Reading mutations in a nanobody against a tail fiber assembly protein

The starting design is a 119-residue nanobody set against a tail fiber assembly protein from the Citrobacter freundii complex.

Target: MDSQFYWSPSLGGFLLASDKQIRLESSTWPADAVEINDAVAATFMSKPAVGQVLGNVNGEPAWVDAYQAGLPRDIDRQNRINTATQYIDSMQWRDKALTGRLGENDLKKYGQWIDYIDELKALDIAEPVTWPYMPE

Starting nanobody: EVQLVESGGGLVQPGGSLRLSCAASGFKIRRYGMSWVRQAPGKGLEWVSYISGYKGTSNYADSVKGRFTISRDNSKNTLYLQMNSLRAEDTASYYCARNRGYFFAFAVWGQGTLVTVSS

Co-folded model of the target and the binder:
């Protein structure tokens, strides 16, 4: 594996290649992630110029105007919610909680994932957003 | 107002150590992934290290693995980079940056602190 990073066109961001195994195990790795040249990643991880944000143009990283980036943000949010929902479902936390079989540590984790989804739903995506970190 | 301020850079001999600090204001660092990135004079950006939100799980670039340690103090809202066994090629401006969730895209940056490793 030569690349340090992957690019997710649908989520408009880079992912750390060394996290791939952990993210696959937790069902939080985007299906559309592709390897990206390290120099391209370095370019688009740099500080944006005023009025620009990182975006996706024809499947590739690009600087886009912040207004244009606002239009895909609701799709990005929904994808993040879907990923979190899929993870919660895969852990069977709801059914275990309802039957009294969810331990204290897992109940805390479940709460953190619900809070994460609630934060995503509450974001004002008409403005540039900082996405909350997915729980571990 | 969201702000990141780095400190702790300086001149150090090869084999020496430095600890960089990044004071955050306007947000709680435990809720976000945070990274250190660096830029050597005349070179492109290089990601150095990352610490996840919540649990604080750490990752490192191969070039610094075993020598650098990222950490944070949530009560002081401060991110750290302990740099040991420094080499000439570690000479760079070091920046802390807030990740966009678990993605490596940075809209919030510090001003940077210069680390020079020279005899």
């Amino acid at each position: 594996m030569d690349s340090q990073f992957y690019w997710s066109p649908s989520l408009g961001g880079f992912l750390l290649a060394s996290d791939k195994q952990i993210r696959l195990e937790s069902s939080t790795w985007p299906a559309d992630a592709v390897e990206i040249n390290d120099a391209v990643a370095a370019t688009f991880m740099s500080k944006p110029a005023v009025g620009q944000v990182l975006g996706n143009v024809n499947g590739e990283p690009a600087w886009v105007d912040a207004y244009q980036a606002g239009l895909p943000r609701d799709i990005d949010r929904q994808n993040r919610i879907n990923t979190a929902t899929q993870y919660i479902d895969s852990m069977q936390w709801r059914d275990k909680a309802l039957t009294g079989r969810l331990g204290e540590n897992d109940l805390k984790k479940y709460g953190q994932w619900i809070d994460y989804i609630d934060e995503l739903k509450a974001l004002d995506i008409a403005e540039p957003v900082t996405w909350p970190y997915m729980p571990e | 107002e969201v702000q990141l301020v780095e400190s702790g850079g300086g001149l150090v001999q090869p084999g020496g150590s430095l600890r960089l600090s990044c004071a955050a204001s306007g947000f709680k660092i435990r809720r976000y992934g945070m990274s250190w990135v660096r830029q050597a004079p005349g070179k492109g950006l290089e990601w150095v290290s990352y610490i996840s939100g919540y649990k604080g799980t750490s990752n490192y670039a191969d070039s610094v693995k075993g020598r650098f340690t990222i950490s944070r103090d949530n009560s002081k809202n401060t991110l750290y980079l302990q740099m040991n066994s420094l080499r000439a090629e570690d000479t760079a401006s070091y920046y802390c940056a807030r990740n966009r969730g678990y993605f490596f895209a940075f809209a919030v940056w510090g001003q940077g602190t210069l680390v020079t490793v020279s005899s």

Numbering runs sequentially along each chain, without an antibody scheme. The nanobody's CDR3 loop lies along the target's strand from Gly13 to Leu16, its framework meets target Phe5 and Met45, and CDR1 and CDR2 reach toward the target's C-terminal stretch. All structures and binding effects here are model predictions, not experimental findings.

Each step mutates the template, the best nanobody so far.

1. Arg100 in CDR3 hydrogen-bonds to the backbone of target Leu11 and Gly12. Should you expect Arg100 to Asn to change binding? Prediction: yes, greatly for the worse. No reliable pose emerges. Losing those bonds may matter on this template, but the cause is uncertain.

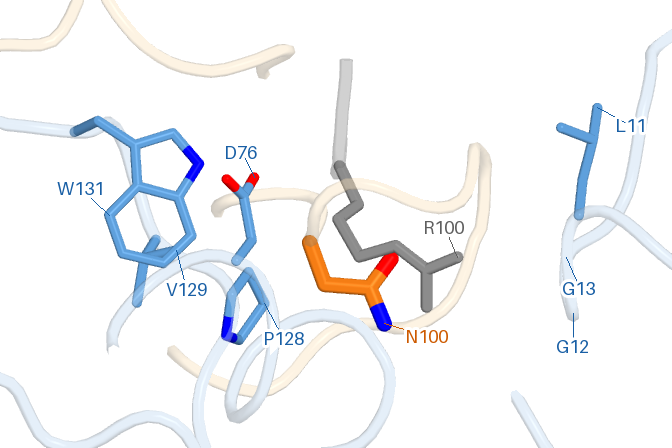
Arg100 to Asn near target Leu11, Gly12 and Gly13, with the old side chain gray, the new one orange and target residues blue. Each close-up shows one of several predicted models, with close polar atoms joined by dashes; the description keeps to bonds found in a majority of the models.

2. Arg31 in CDR1 forms a salt bridge with target Glu119 and a backbone hydrogen bond with target Tyr133. Does Arg31 to Ile retain, exceed or fall short of the template's binding? Prediction: it roughly retains it, and the template stays. Isoleucine makes no lasting contact, suggesting that these interactions contribute little.

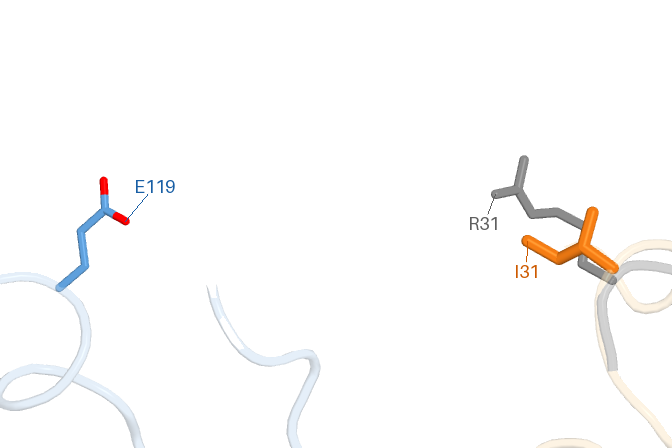
Arg31 to Ile beside target Glu119.

3. Asn59 in CDR2 rests on target Leu16 and hydrogen-bonds to Ser18 and Asp19. Is binding preserved with Asn59 to Glu? Prediction: no, it is sharply reduced. The model cannot place the nanobody confidently. A longer, negative side chain probably suits the neighborhood of target Asp19 poorly.

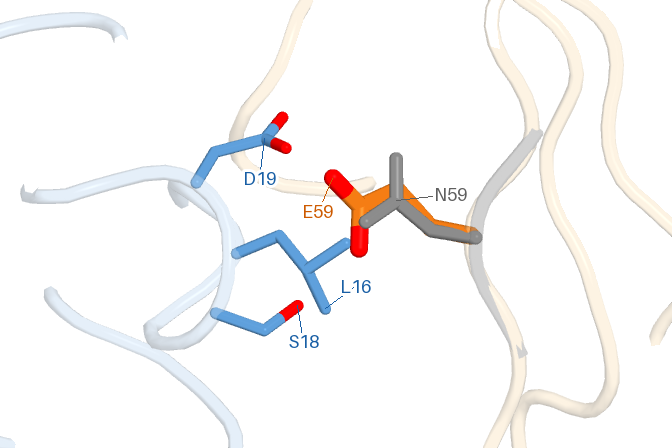
Asn59 to Glu, overlaid on the earlier pose, with target Leu16, Ser18 and Asp19.

4. Tyr102 in CDR3 lies against target Leu15, Arg23 and Tyr133 and hydrogen-bonds to the Thr28 backbone. Should you expect Tyr102 to Ile to alter binding? Prediction: yes, for the better, making this the template. Isoleucine keeps only target Leu15 and Arg23, the pose shifts, and the nanobody's Arg31 loses its salt bridge. A smaller side chain may let the loop settle more comfortably.

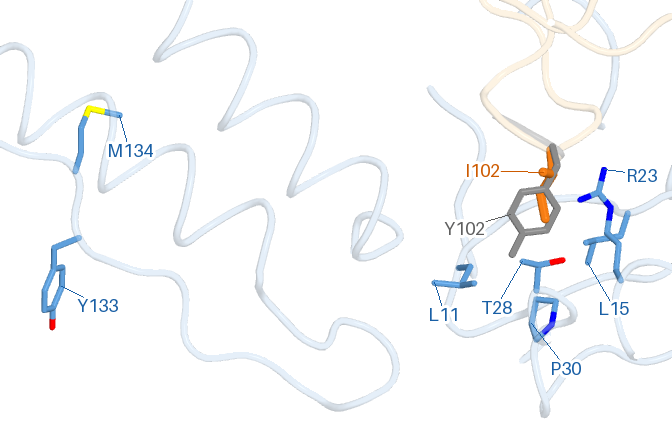
Tyr102 to Ile among target Leu15, Arg23, Thr28 and Tyr133.

5. Phe104 in CDR3 contacts target Phe5, Phe14, Leu15, Leu16 and Met45, and pairs backbones with Phe14. How does Phe104 to Leu compare with the template? Prediction: it binds better and is carried forward. Leucine keeps everything except the Leu15 contact, so this hydrophobic patch appears to accommodate a compact, branched side chain better than a ring.

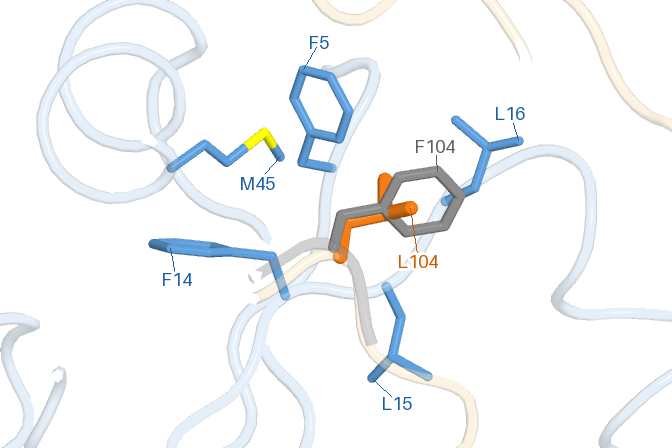
Phe104 to Leu with target Phe5, Phe14, Leu15, Leu16 and Met45.

6. Gly33 in CDR1 has no consistent contact with the target. Is binding preserved with Gly33 to Trp? Prediction: preserved and improved, giving a new template. Tryptophan only grazes target Arg23, while the pose shifts and the nanobody's Arg100 loses a salt bridge it had with target Asp74. These contacts do not explain the gain.

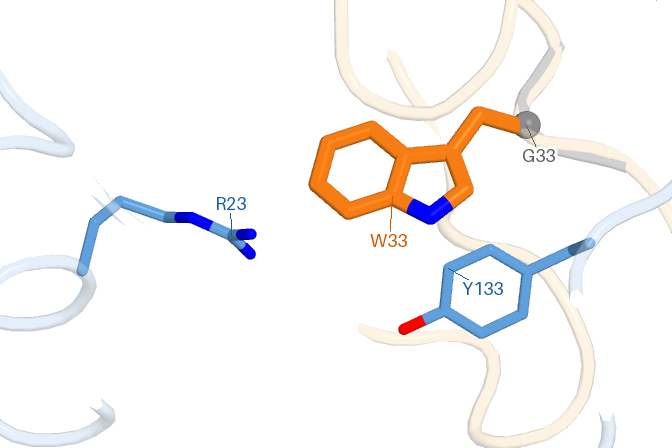
Gly33 to Trp near target Arg23 and Tyr133, with the old binder overlaid on the new pose.

7. Arg100 still bonds to the backbone of target Leu11 and Gly12, and Leu104 sits in the hydrophobic patch. Should you expect Arg100 to His with Leu104 to Pro to leave binding intact? Prediction: no, it becomes much worse, with no dependable pose. Proline lacks a backbone NH and could disrupt pairing with target Phe14, though either mutation may be responsible.

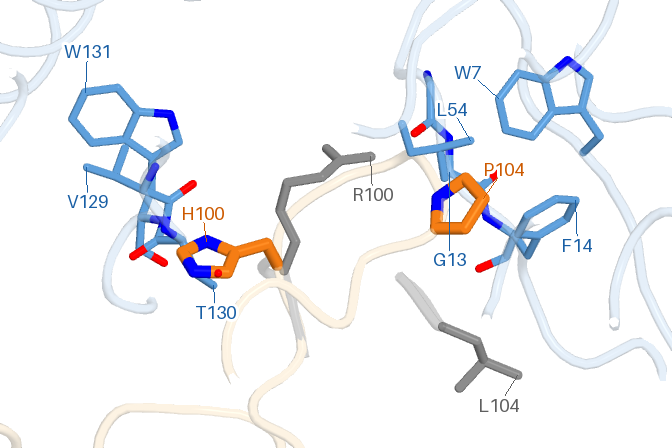
Arg100 to His and Leu104 to Pro, overlaid on the earlier pose, near target Gly12, Gly13 and Phe14.

8. Leu104 nestles among target Phe5, Phe14, Leu16 and Met45. Does Leu104 to Glu match, exceed or fall short of the template's binding? Prediction: it falls far short. No convincing pose is found, plausibly because burying a charge among nonpolar side chains is costly.

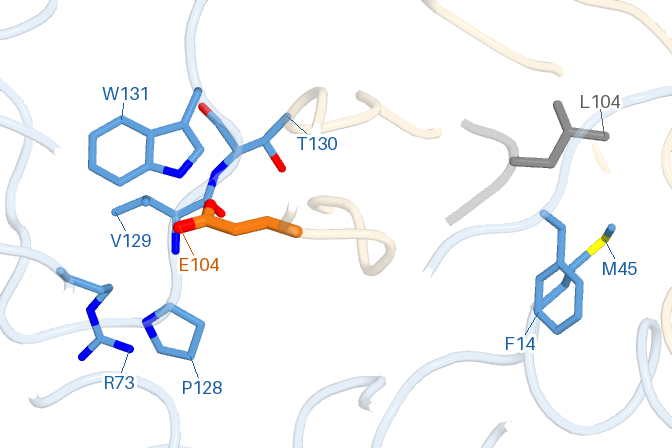
Leu104 to Glu, overlaid on the earlier pose, near target Phe14 and Met45.

9. Tyr32 in CDR1 now makes no stable contact, while Arg100 holds the backbone of target Leu11 and Gly12. Does binding survive Tyr32 to Lys with Arg100 to Ile? Prediction: it is greatly reduced. Lys32 brushes target Met134, and Ile100 finds no regular partner. In the shifted pose, the nanobody's Ile102 leaves target Leu15, while its Arg31 and Trp47 gain target Glu136 and Phe5, respectively. The two mutations' effects cannot be separated.

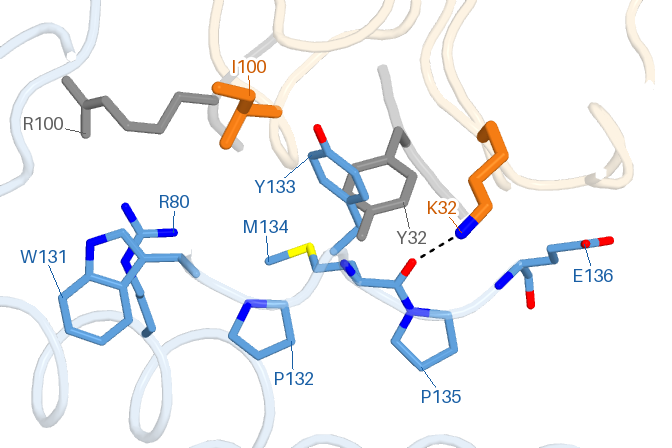
Tyr32 to Lys and Arg100 to Ile near target Trp131, Tyr133 and Met134.

10. Phe27 in CDR1 has no steady target contact, and Leu104 occupies the patch around target Phe14. Should you expect Phe27 to Leu with Leu104 to Phe to change binding? Prediction: yes, for the worse. Leu27 also lacks contacts, Phe104 gains target Leu15 but loses Met45, and the nanobody's Trp47 picks up target Phe5. This agrees with the preference for leucine in step 5, although position 27 may contribute.

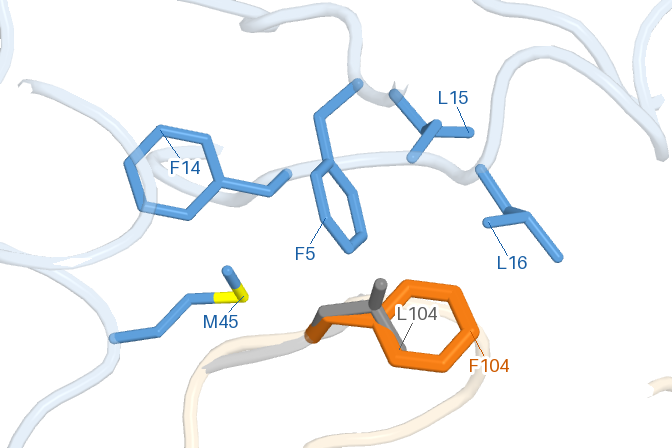
Leu104 to Phe with target Phe5, Phe14, Leu15, Leu16 and Met45.

11. Ile102 leans on target Leu15 and Arg23. Does Ile102 to Asp retain, exceed or fall short of the template's binding? Prediction: it exceeds it and becomes the template. Aspartate forms a salt bridge and a backbone hydrogen bond with target Arg23, so complementary charge likely outweighs the lost packing. The nanobody's Tyr32, Arg98 and Trp109 also gain target Trp131, Thr130 and Met45, respectively.

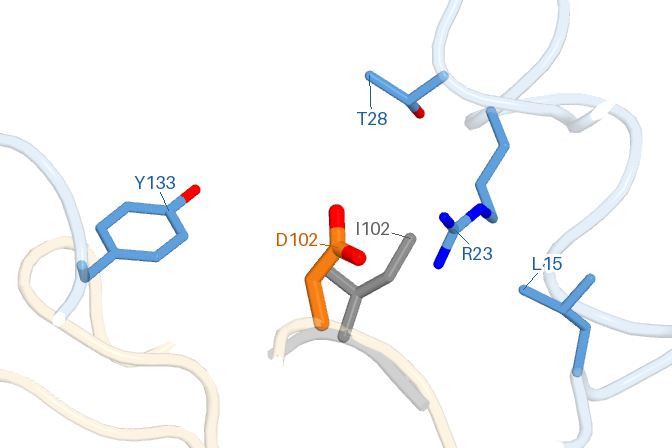
Ile102 to Asp near target Leu15 and Arg23.

12. Ile29 in CDR1 makes no lasting contact, while Arg100 now bonds to the target's Gly12 backbone and touches Thr130. Is binding preserved with Ile29 to Phe and Arg100 to Gln? Prediction: preserved and improved, and both are kept. Neither new residue steadily engages the target, and the nanobody's Arg31, Tyr32 and Tyr54 lose contacts around target Trp131 and Tyr133. The gain is unexplained and cannot be credited to either mutation alone, but arginine at 100 appears dispensable here.

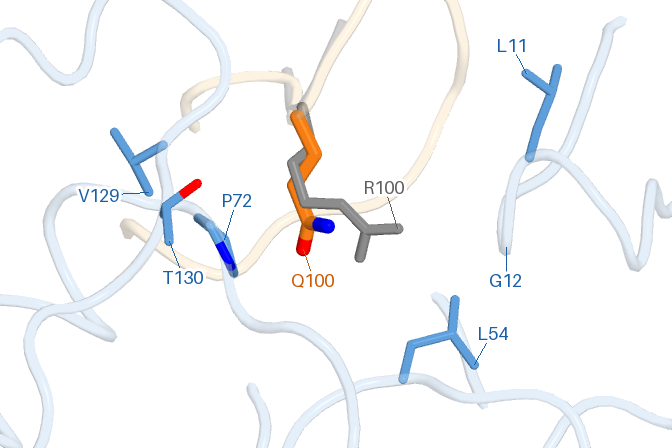
Arg100 to Gln near target Leu11, Gly12 and Thr130.

13. Tyr50 in CDR2 packs against target Leu16 and Asp19 and hydrogen-bonds to Asp19. Should you expect Tyr50 to Asn to affect binding? Prediction: yes, it is far weaker. Asparagine holds no contact, the pose moves, and the nanobody's Asn59 loses its bonds to target Ser18 and Asp19. The short side chain probably cannot span the gap.

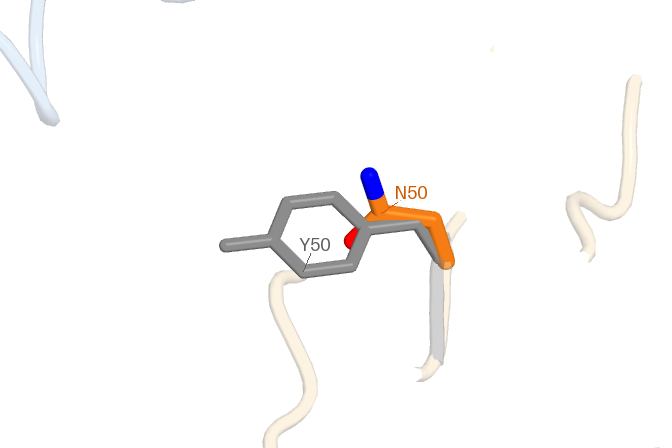
Tyr50 to Asn, with the old binder overlaid on the new pose and no target residue near enough to draw.

14. The template still has Tyr50 against target Leu16 and Asp19. How does Tyr50 to Met compare? Prediction: its binding falls short. Methionine only skims both residues, the pose shifts, and the nanobody's Asn59 loses its bond to target Ser18. Length without the ring and hydroxyl seems insufficient.

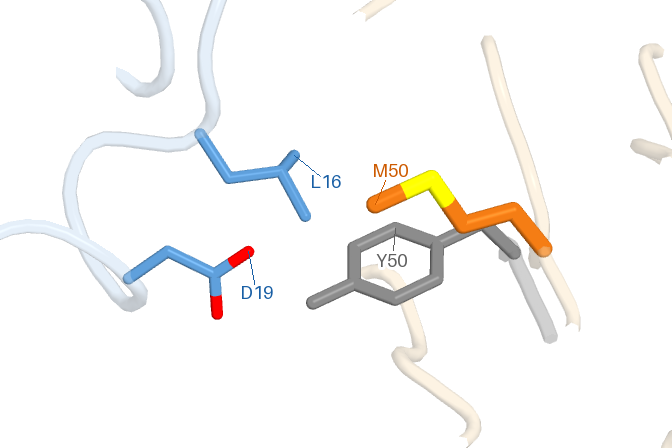
Tyr50 to Met beside target Leu16 and Asp19.

15. Val108 in CDR3 has no regular target partner. Is binding preserved with Val108 to Ile? Prediction: yes, essentially, and the template is unchanged. Isoleucine gains no steady contact, as might be expected of a conservative mutation outside the main interface.

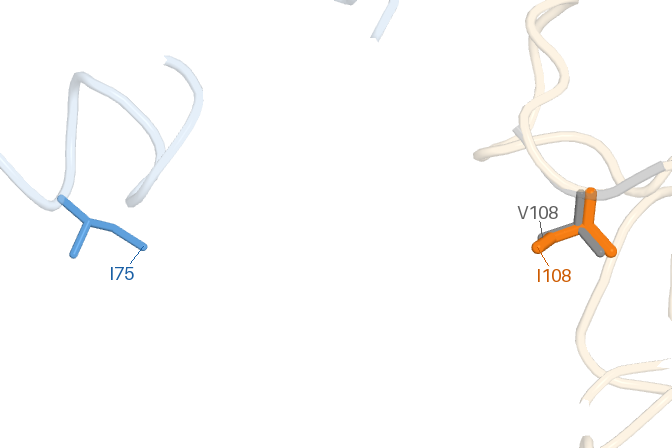
Val108 to Ile near target Ile75.

16. Phe103 in CDR3 covers target Leu11 and Gly13. Should you expect Phe103 to Lys to change binding? Prediction: yes, for the worse. Lysine touches target Leu11, Gly12 and Gly13 and bonds to the Leu11 backbone, but the nanobody's Tyr50 slips off target Leu16. A flat ring may suit this glycine-rich surface better than a flexible, charged chain.

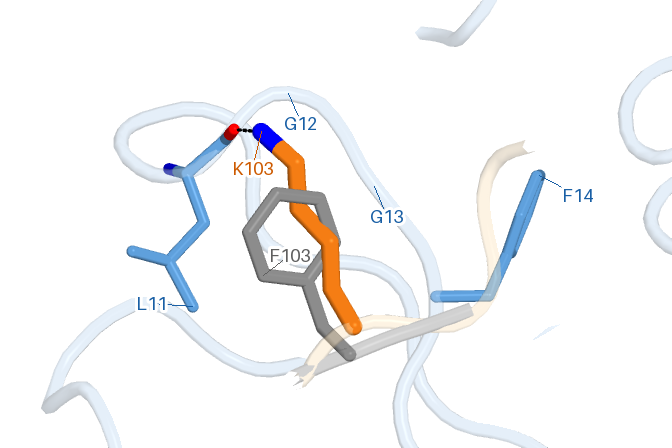
Phe103 to Lys along target Leu11 to Phe14, with the old binder overlaid on the new pose.

17. Tyr54 in CDR2 no longer contacts the target steadily, while Phe103 rests on target Leu11 and Gly13. Does Tyr54 to Asp with Phe103 to Gly retain the template's binding? Prediction: it falls short. Asp54 finds no partner, and Gly103 scarcely meets target Leu11 and Phe14. Lost ring packing is a plausible cause, though Asp54 could share the responsibility.

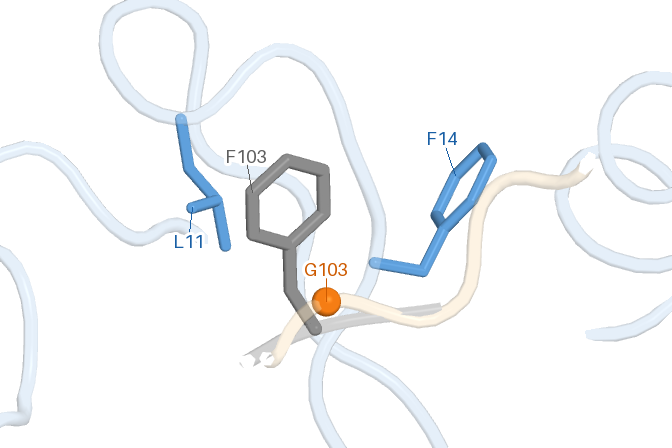
Phe103 to Gly near target Leu11 and Phe14, with the old binder overlaid on the new pose.

18. Tyr50 offers packing against target Leu16 and a hydrogen bond to Asp19. Is binding preserved with Tyr50 to Ile? Prediction: no, it is reduced. Isoleucine makes only glancing contact with target Leu16. Like asparagine and methionine, it apparently cannot do both of tyrosine's jobs.

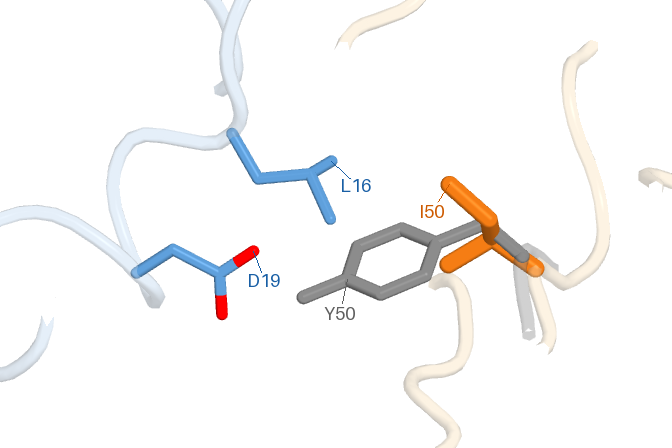
Tyr50 to Ile beside target Leu16 and Asp19.

The best design comes from step 12 and carries Ile29 to Phe, Gly33 to Trp, Arg100 to Gln, Tyr102 to Asp and Phe104 to Leu. It is predicted to bind far better than the start, with a confidently modelled interface.

Final nanobody: EVQLVESGGGLVQPGGSLRLSCAASGFKFRRYWMSWVRQAPGKGLEWVSYISGYKGTSNYADSVKGRFTISRDNSKNTLYLQMNSLRAEDTASYYCARNQGDFLAFAVWGQGTLVTVSS

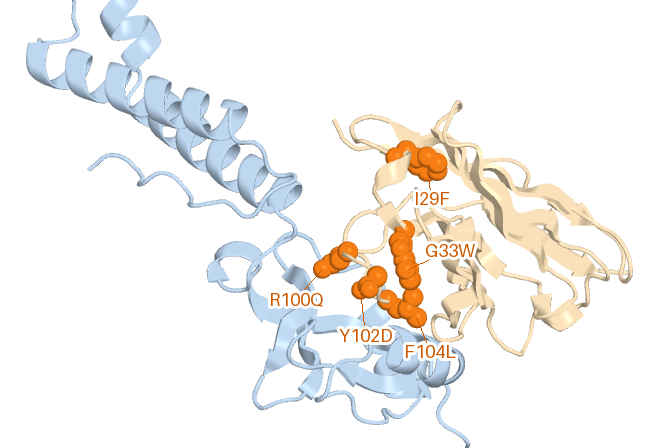
The final complex, with the target pale blue, the binder pale orange and side chains that differ from the start as orange spheres.

For this target, the predictions favor a nanobody with leucine at 104, pairing backbones with target Phe14 and packing among Phe5, Leu16 and Met45. They favor aspartate at 102 opposite target Arg23, an aromatic ring at 103 over target Leu11 and Gly13, and Tyr50 and Asn59 combining packing on target Leu16 with hydrogen bonds to Asp19. The nanobody's Leu45, Trp47, Phe106 and Trp109 add hydrophobic contact but remain untested. Its Trp33, and Phe29 together with Gln100, are favored for unclear reasons, while contacts with the target's C-terminal stretch appear expendable.

The predictions argue against glutamate at nanobody positions 59 or 104, lysine at 103, and smaller replacements for Tyr50. Proline at 104 and glycine at 103 are also suspect, though each appears only alongside another mutation.